Engineer: The target is ribosomal RNA large subunit methyltransferase E from Methanoculleus marisnigri.

Target sequence: MGSQWTKDSVYRKAMKAGYRARAAYKLLEIQQRNGIIRPDDNVVDLGAAPGSWLQVLRDLTDGRVIGVDLNPIAPMEGVTTIVGDFTDPLVQERIREEAGGVVSVVVSDASPKLSGQKSYDQARAIGLGEDALAFACTVLKPGGNMVIKSFQGELFGELIAETRKHFYSVRGYRTKASRKGSAETYIIAKNFKGTCDDAEGPL

Starting nanobody: EVQLVESGGGLVQPGGSLTLSCAASGFTFIYAHMAWYRQAPGKKRELVAYIRVAGSAKYMKSVKGRFTISRDNAKNSVYLQMNSLRAEDTAVYYCAAKLLFRPTVYWGQGTLVTVSS

Computed backbone of the complex, before any changes:
Amino acid sequence: MGSQWTKDSVYRKAMKAGYRARAAYKLLEIQQRNGIIRPDDNVVDLGAAPGSWLQVLRDLTDGRVIGVDLNPIAPMEGVTTIVGDFTDPLVQERIREEAGGVVSVVVSDASPKLSGQKSYDQARAIGLGEDALAFACTVLKPGGNMVIKSFQGELFGELIAETRKHFYSVRGYRTKASRKGSAETYIIAKNFKGTCDDAEGPL
Amino acid sequence: EVQLVESGGGLVQPGGSLTLSCAASGFTFIYAHMAWYRQAPGKKRELVAYIRVAGSAKYMKSVKGRFTISRDNAKNSVYLQMNSLRAEDTAVYYCAAKLLFRPTVYWGQGTLVTVSS
């Protein structure tokens, strides 16, 4: 039986609970400003470990919340977790099944594991964005939304342009909760067009 | 000018090992998904393994557990470690690259691997 939570109710609860993780406040701000998640939406969180966004998502929707990560995610009541590579078609099918065949929103606060070499790390972050977009294209219902972490830099504009091929509204959004001086920027993509391009795909 | 140059092919006995290398130039390597394909005589070219910019790697079923793809961004190179080789692995192996957000796939000239007693 679903909760009657609203955006305002979840935001108020988070403030009263004193959420301490900066990541939790980023998602709350994104939701408040952009209205990404509706009360009955099924939501998939990519790169969900250790689960900061899952906690907030559980409170934002009465729909299904599914977390996916290469690493195990601590069990959380009201949340389904999958250990797997979200670029794997078998994992994608499992995600669709756990969402009841309908995914309304895809979110990701994932970053690649840092090597310490800035150019390699930035390239990997952009590549992760491309991977997340490709996943979203395979699972989102028409009209669905996507939010992914990215970083300002050389190929950010190209990731935005690629995302615009698949969503009617796309913009970069920088949260106030971001660390000072950070290049972190979220891509807010709304109203999925309903089709993917044929793979430009893996080689 | 984009170049992909494969090396390390040769004759090997069944059960043996080889390491293929592919040296890349003419593009920003760290922005490229890299792959190995192979083509046996009379057969169509088939994907063997790929490694994406973000690091995810995938393998065709018949080579999984025996072959390992890797990349070295400092050397602009991609590798294929081939273990437990079988006669069916005999083929010309091609390095391939696809840049982020670009449709074009670039190909090397290939290196021959022969698995034979």

Analyst: All structures and outcomes here are predictions, with no measured affinities behind them.

Engineer: Numbering each chain sequentially, what do Y31R in the nanobody's CDR1 and K58H in CDR2 do together?

Analyst: The modelled interface deteriorates, so the start remains the template, our best design so far. Binder Tyr31 lies against target Ala123, Glu154 and Leu155, hydrogen-bonding to Glu154. Arg31 forms a salt bridge there but loses Ala123. His58 bonds to target Thr87, while backbone hydrogen bonds involving target Tyr120 and Glu130 disappear. Neither change can be blamed alone.

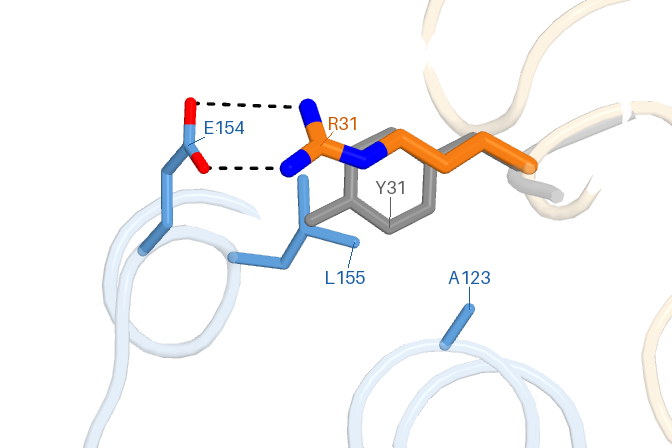
Y31R beside target Ala123, Glu154 and Leu155, with the old side chain gray, the new one orange and the target blue. Throughout, dashed lines are the polar contacts of just the one model drawn; some don't hold up in repeat predictions, and the text doesn't count them.

Engineer: What about K98H in CDR3?

Analyst: That makes the interface deteriorate. Binder Lys98 rests on the target's terminal Leu203, whereas the shorter, mostly neutral histidine meets Pro202. Other binder residues pick up Leu203, but hydrogen bonds to target Thr87 and Glu130 are lost.

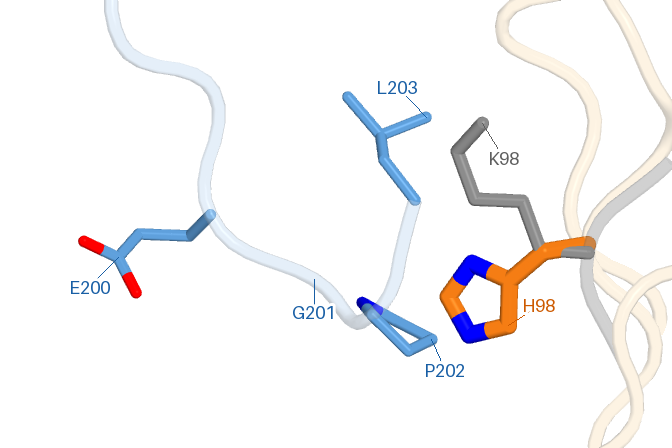
K98H with target residues Glu200 to Leu203.

Engineer: And its neighbour, A97L?

Analyst: The interface holds about level, and the template stays. Either side chain only grazes target Leu203, so the added bulk appears to find nothing useful.

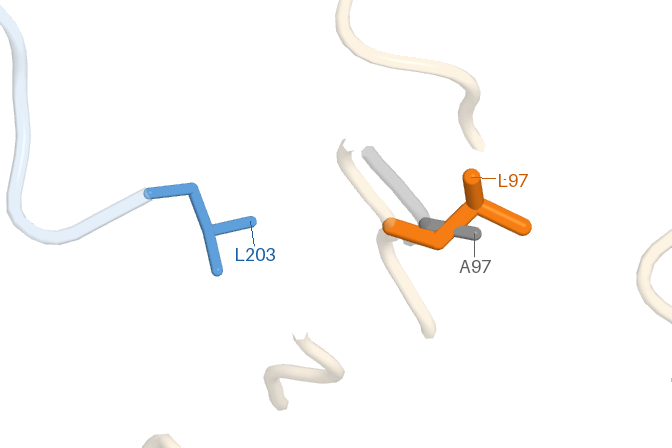
A97L near target Leu203.

Engineer: How does Y31K fare?

Analyst: The modelled interface deteriorates sharply. This mutant cannot be placed reliably, so there are no new contacts to read. Lysine could in principle pair with target Glu154, but probably cannot replace a flat ring against Ala123 and Leu155.

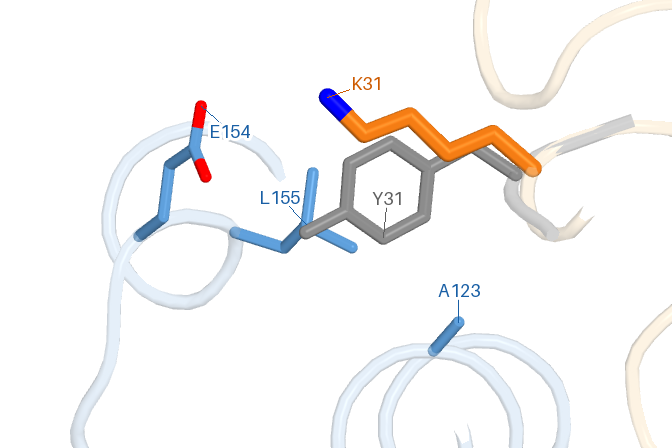
Y31K with target Ala123, Glu154 and Leu155.

Engineer: What follows from R52H in CDR2?

Analyst: A deterioration. Binder Arg52 forms salt bridges with both Glu130 and Asp131 on a target helix. Histidine touches target Gly127 and hydrogen-bonds to Asp131, but seems to lack the reach and charge to hold both acids.

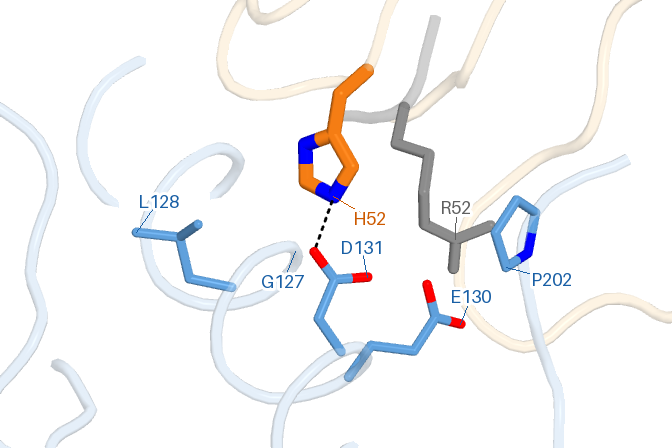
R52H among target Gly127, Glu130 and Asp131.

Engineer: Suppose CDR3 takes R102V.

Analyst: Then the interface deteriorates. Binder Arg102 pairs with target Glu158, while valine finds no lasting partner. Neighbouring binder Phe101 also loses its hold on target Glu130, so the cost may go beyond the salt bridge.

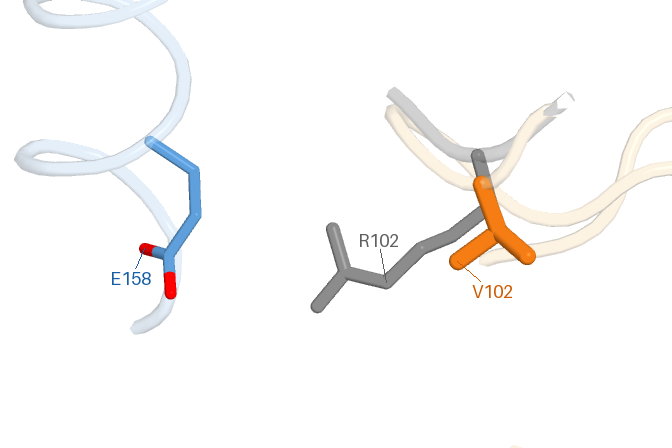
R102V beside target Glu158.

Engineer: What does A35L do in CDR1?

Analyst: It causes the modelled interface to deteriorate. Both side chains meet target Leu203. Binder Ala54 gains a backbone hydrogen bond to target Arg124, and binder Phe101 loses one to Glu130, a trade that does not clearly explain the result.

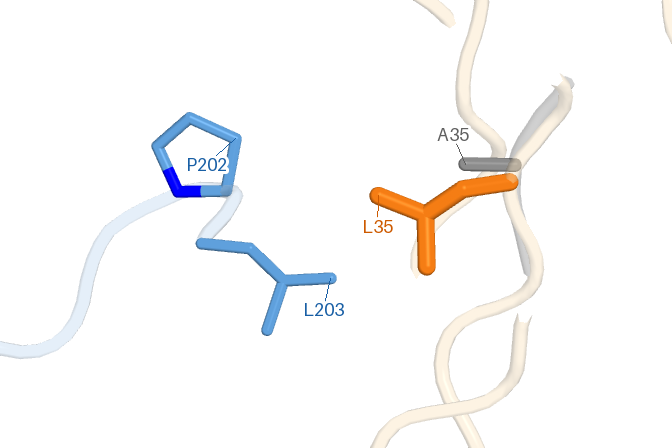
A35L with target Pro202 and Leu203.

Engineer: And K98E?

Analyst: The deterioration is large. The nanobody adopts a different pose, with Glu98 against target Met15 and bonded to the backbone of Lys16, instead of on Leu203. The acidic surroundings of the original site plausibly repel a negative charge.

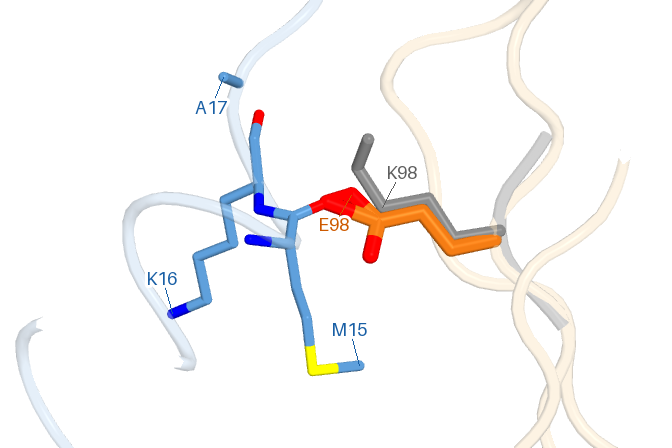
K98E near target Met15, Lys16 and Ala17, with the old binder laid onto the new pose.

Engineer: What happens with H33R in CDR1 plus V53I in CDR2?

Analyst: The interface deteriorates severely, leaving no trustworthy pose. In the template, His33 hydrogen-bonds to target Glu130, and Val53 sits against target Ala123 and Gly127. Larger residues may crowd this helix, though the pair does not separate their effects.

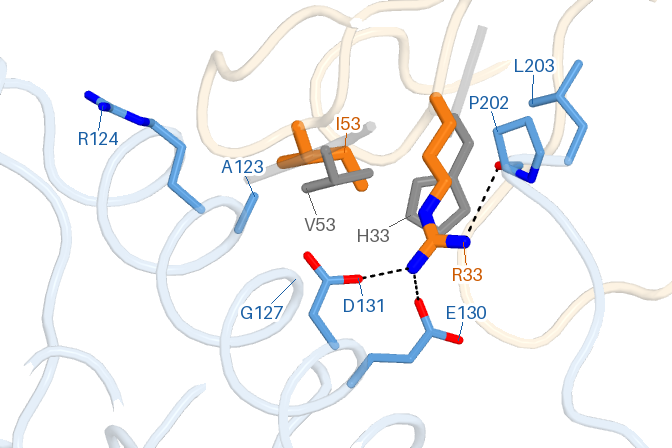
H33R and V53I with target Ala123, Gly127 and Glu130.

Engineer: How about K98R and P103R, both in CDR3?

Analyst: The modelled interface improves, and this mutant becomes the template. Binder Arg98 keeps the lysine's contact with target Leu203 and adds a salt bridge to Glu130. Binder Pro103 has no stable partner, whereas Arg103 pairs with target Asp197. Long, positive side chains appear to suit these acids, but neither change can take sole credit.

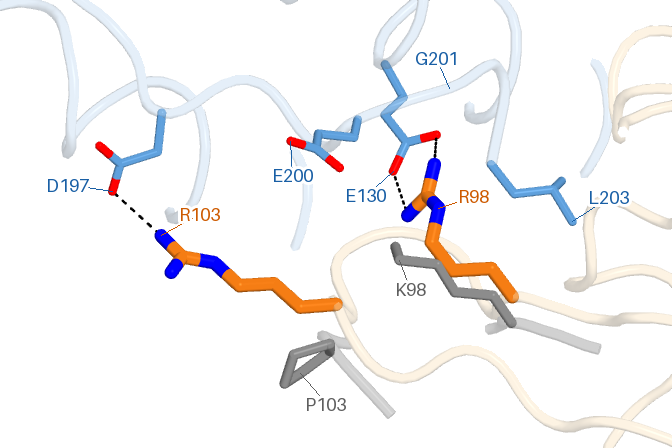
K98R and P103R with target Glu130, Asp197 and Leu203.

Engineer: On that template, what of S56K in CDR2 with L100R in CDR3?

Analyst: The interface deteriorates greatly, and no dependable pose emerges. Binder Ser56 hydrogen-bonds to target Asp85, and binder Leu100 lies against Glu130. Either replacement might be too long for its space, so a nearby acid seems insufficient reason to add positive charge.

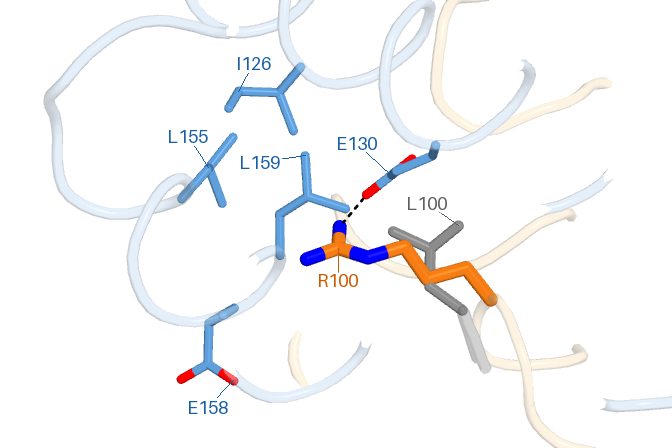
L100R near target Ile126, Glu130 and Leu155, with the old binder laid onto the new pose.

Engineer: What does Y31F give?

Analyst: An improvement, which is carried into the template. Removing the hydroxyl costs the hydrogen bond to target Glu154, yet the ring now packs against that residue as well as Ala123 and Leu155. Binder Leu100 gains contact with target Ile126 and Leu155, although binder Arg102 loses its bridge to Glu158. Alongside the lysine and arginine mutants, this suggests that ring packing matters more here than polar bonding.

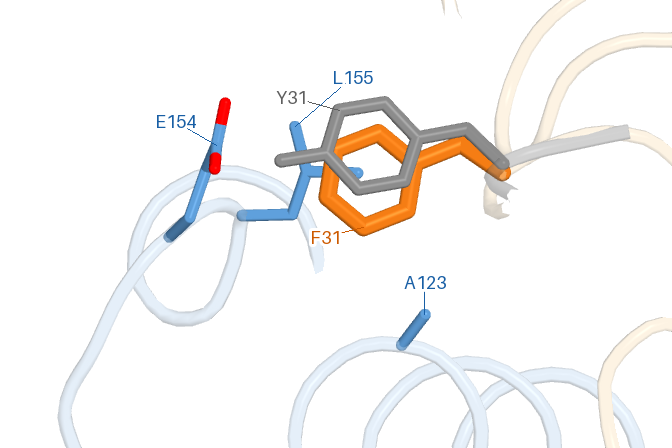
Y31F against target Ala123, Glu154 and Leu155.

Engineer: And R52N?

Analyst: The modelled interface deteriorates steeply. Asparagine merely brushes target Asp131, giving up the arginine's salt bridges and its hydrogen bond to the backbone of target Pro202. Binder Val53 also comes away from target Ala123 and Gly127. As with histidine, a shorter, neutral residue seems unable to anchor CDR2 in the same way.

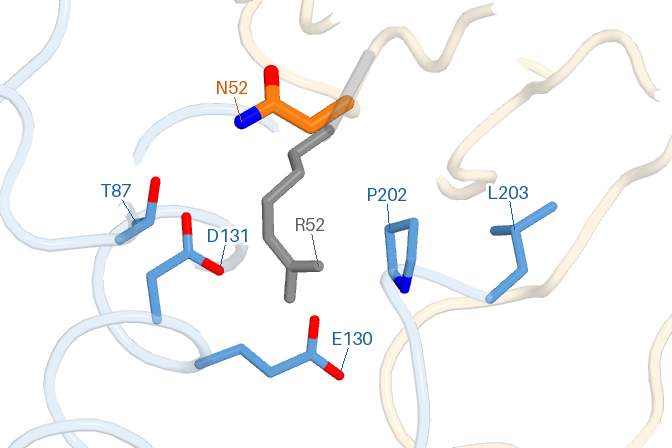
R52N with target Glu130, Asp131 and Pro202.

Engineer: How does R103N compare with the template?

Analyst: Its interface deteriorates. In this template binder Arg103 leans on target Asp198, while asparagine makes no persistent contact. That supports a role for arginine in reaching the target's acidic tail, though binder Ser56 also loses its bond to target Asp85.

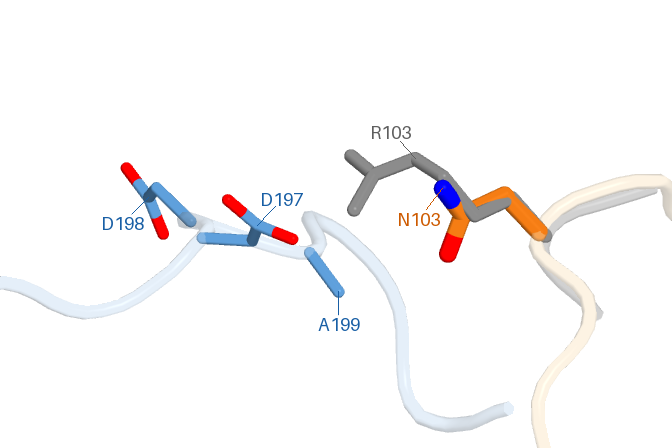
R103N beside target Asp197, Asp198 and Ala199.

Engineer: What about K58N in CDR2?

Analyst: With that change the interface improves, and Asn58 joins the template. Binder Lys58 contacts target Asp85 and Asp88, forming a salt bridge with the former, whereas asparagine only skims Asp88 and Pro89. The contacts do not account for the gain.

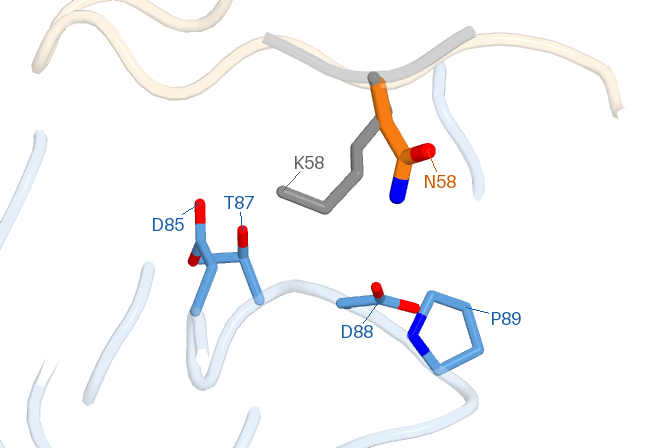
K58N near target Asp85, Asp88 and Pro89.

Engineer: What does V53I do by itself?

Analyst: It brings a large deterioration. Isoleucine still meets target Ala123 and Gly127, but binder Arg52 loses its bridge to target Glu130 and its packing on Asp131. Alanine and glycine let the binder approach the helix closely, so even one extra carbon may displace the loop.

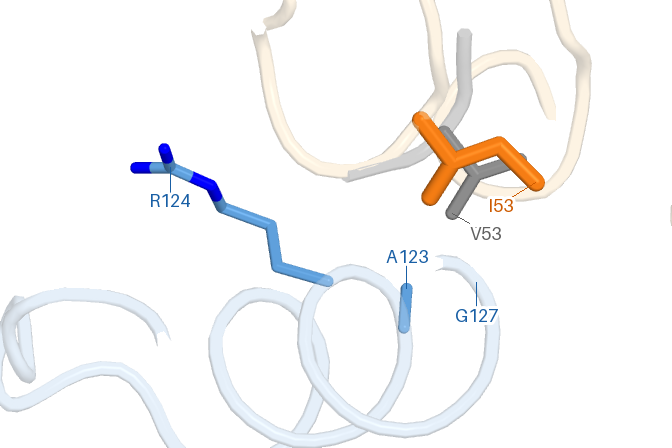
V53I with target Ala123, Arg124 and Gly127.

Engineer: And R102N?

Analyst: The modelled interface is essentially unchanged, so the template keeps Arg102. Neither residue holds a steady contact with the target. The arginine's bridge to target Glu158 is already absent here, which may be why this change is tolerated while valine in the starting design is not.

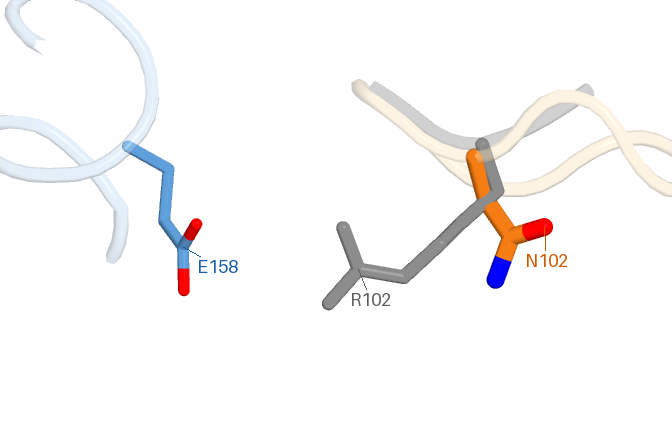
R102N beside target Glu158.

Engineer: Which design comes out best overall?

Analyst: The one carrying Y31F, K58N, K98R and P103R. Its interface is confidently predicted and greatly improved over the start.

Final nanobody: EVQLVESGGGLVQPGGSLTLSCAASGFTFIFAHMAWYRQAPGKKRELVAYIRVAGSANYMKSVKGRFTISRDNAKNSVYLQMNSLRAEDTAVYYCAARLLFRRTVYWGQGTLVTVSS

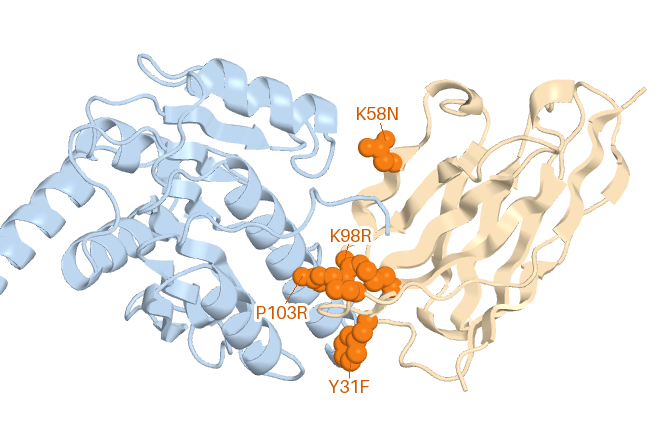
The whole final complex, with the target pale blue, the binder pale orange and side chains that differ from the start as orange spheres.

Engineer: So what does this target want from a binder?

Analyst: The predictions favor close nonpolar packing on its helices, with arginines placed to reach its acids. Binder Arg52 spans target Glu130 and Asp131, Arg98 meets Glu130 and Leu203, and Arg103 bridges Glu162 and Asp197 in the final model. For packing, they favor phenylalanine at binder position 31 and a compact valine at 53, with Leu100 and Phe101 covering target Ile126. Binder His33 and Ser56 supply hydrogen bonds, and asparagine is preferred to lysine at 58.

They disfavor shortening binder Arg52 or Arg103, placing glutamate or histidine at 98, swapping the ring at 31 for a positive charge, and enlarging Ala35 or Val53. Although the site is acidic, added positive charge is expected to help binding only where it fits without disturbing the packing.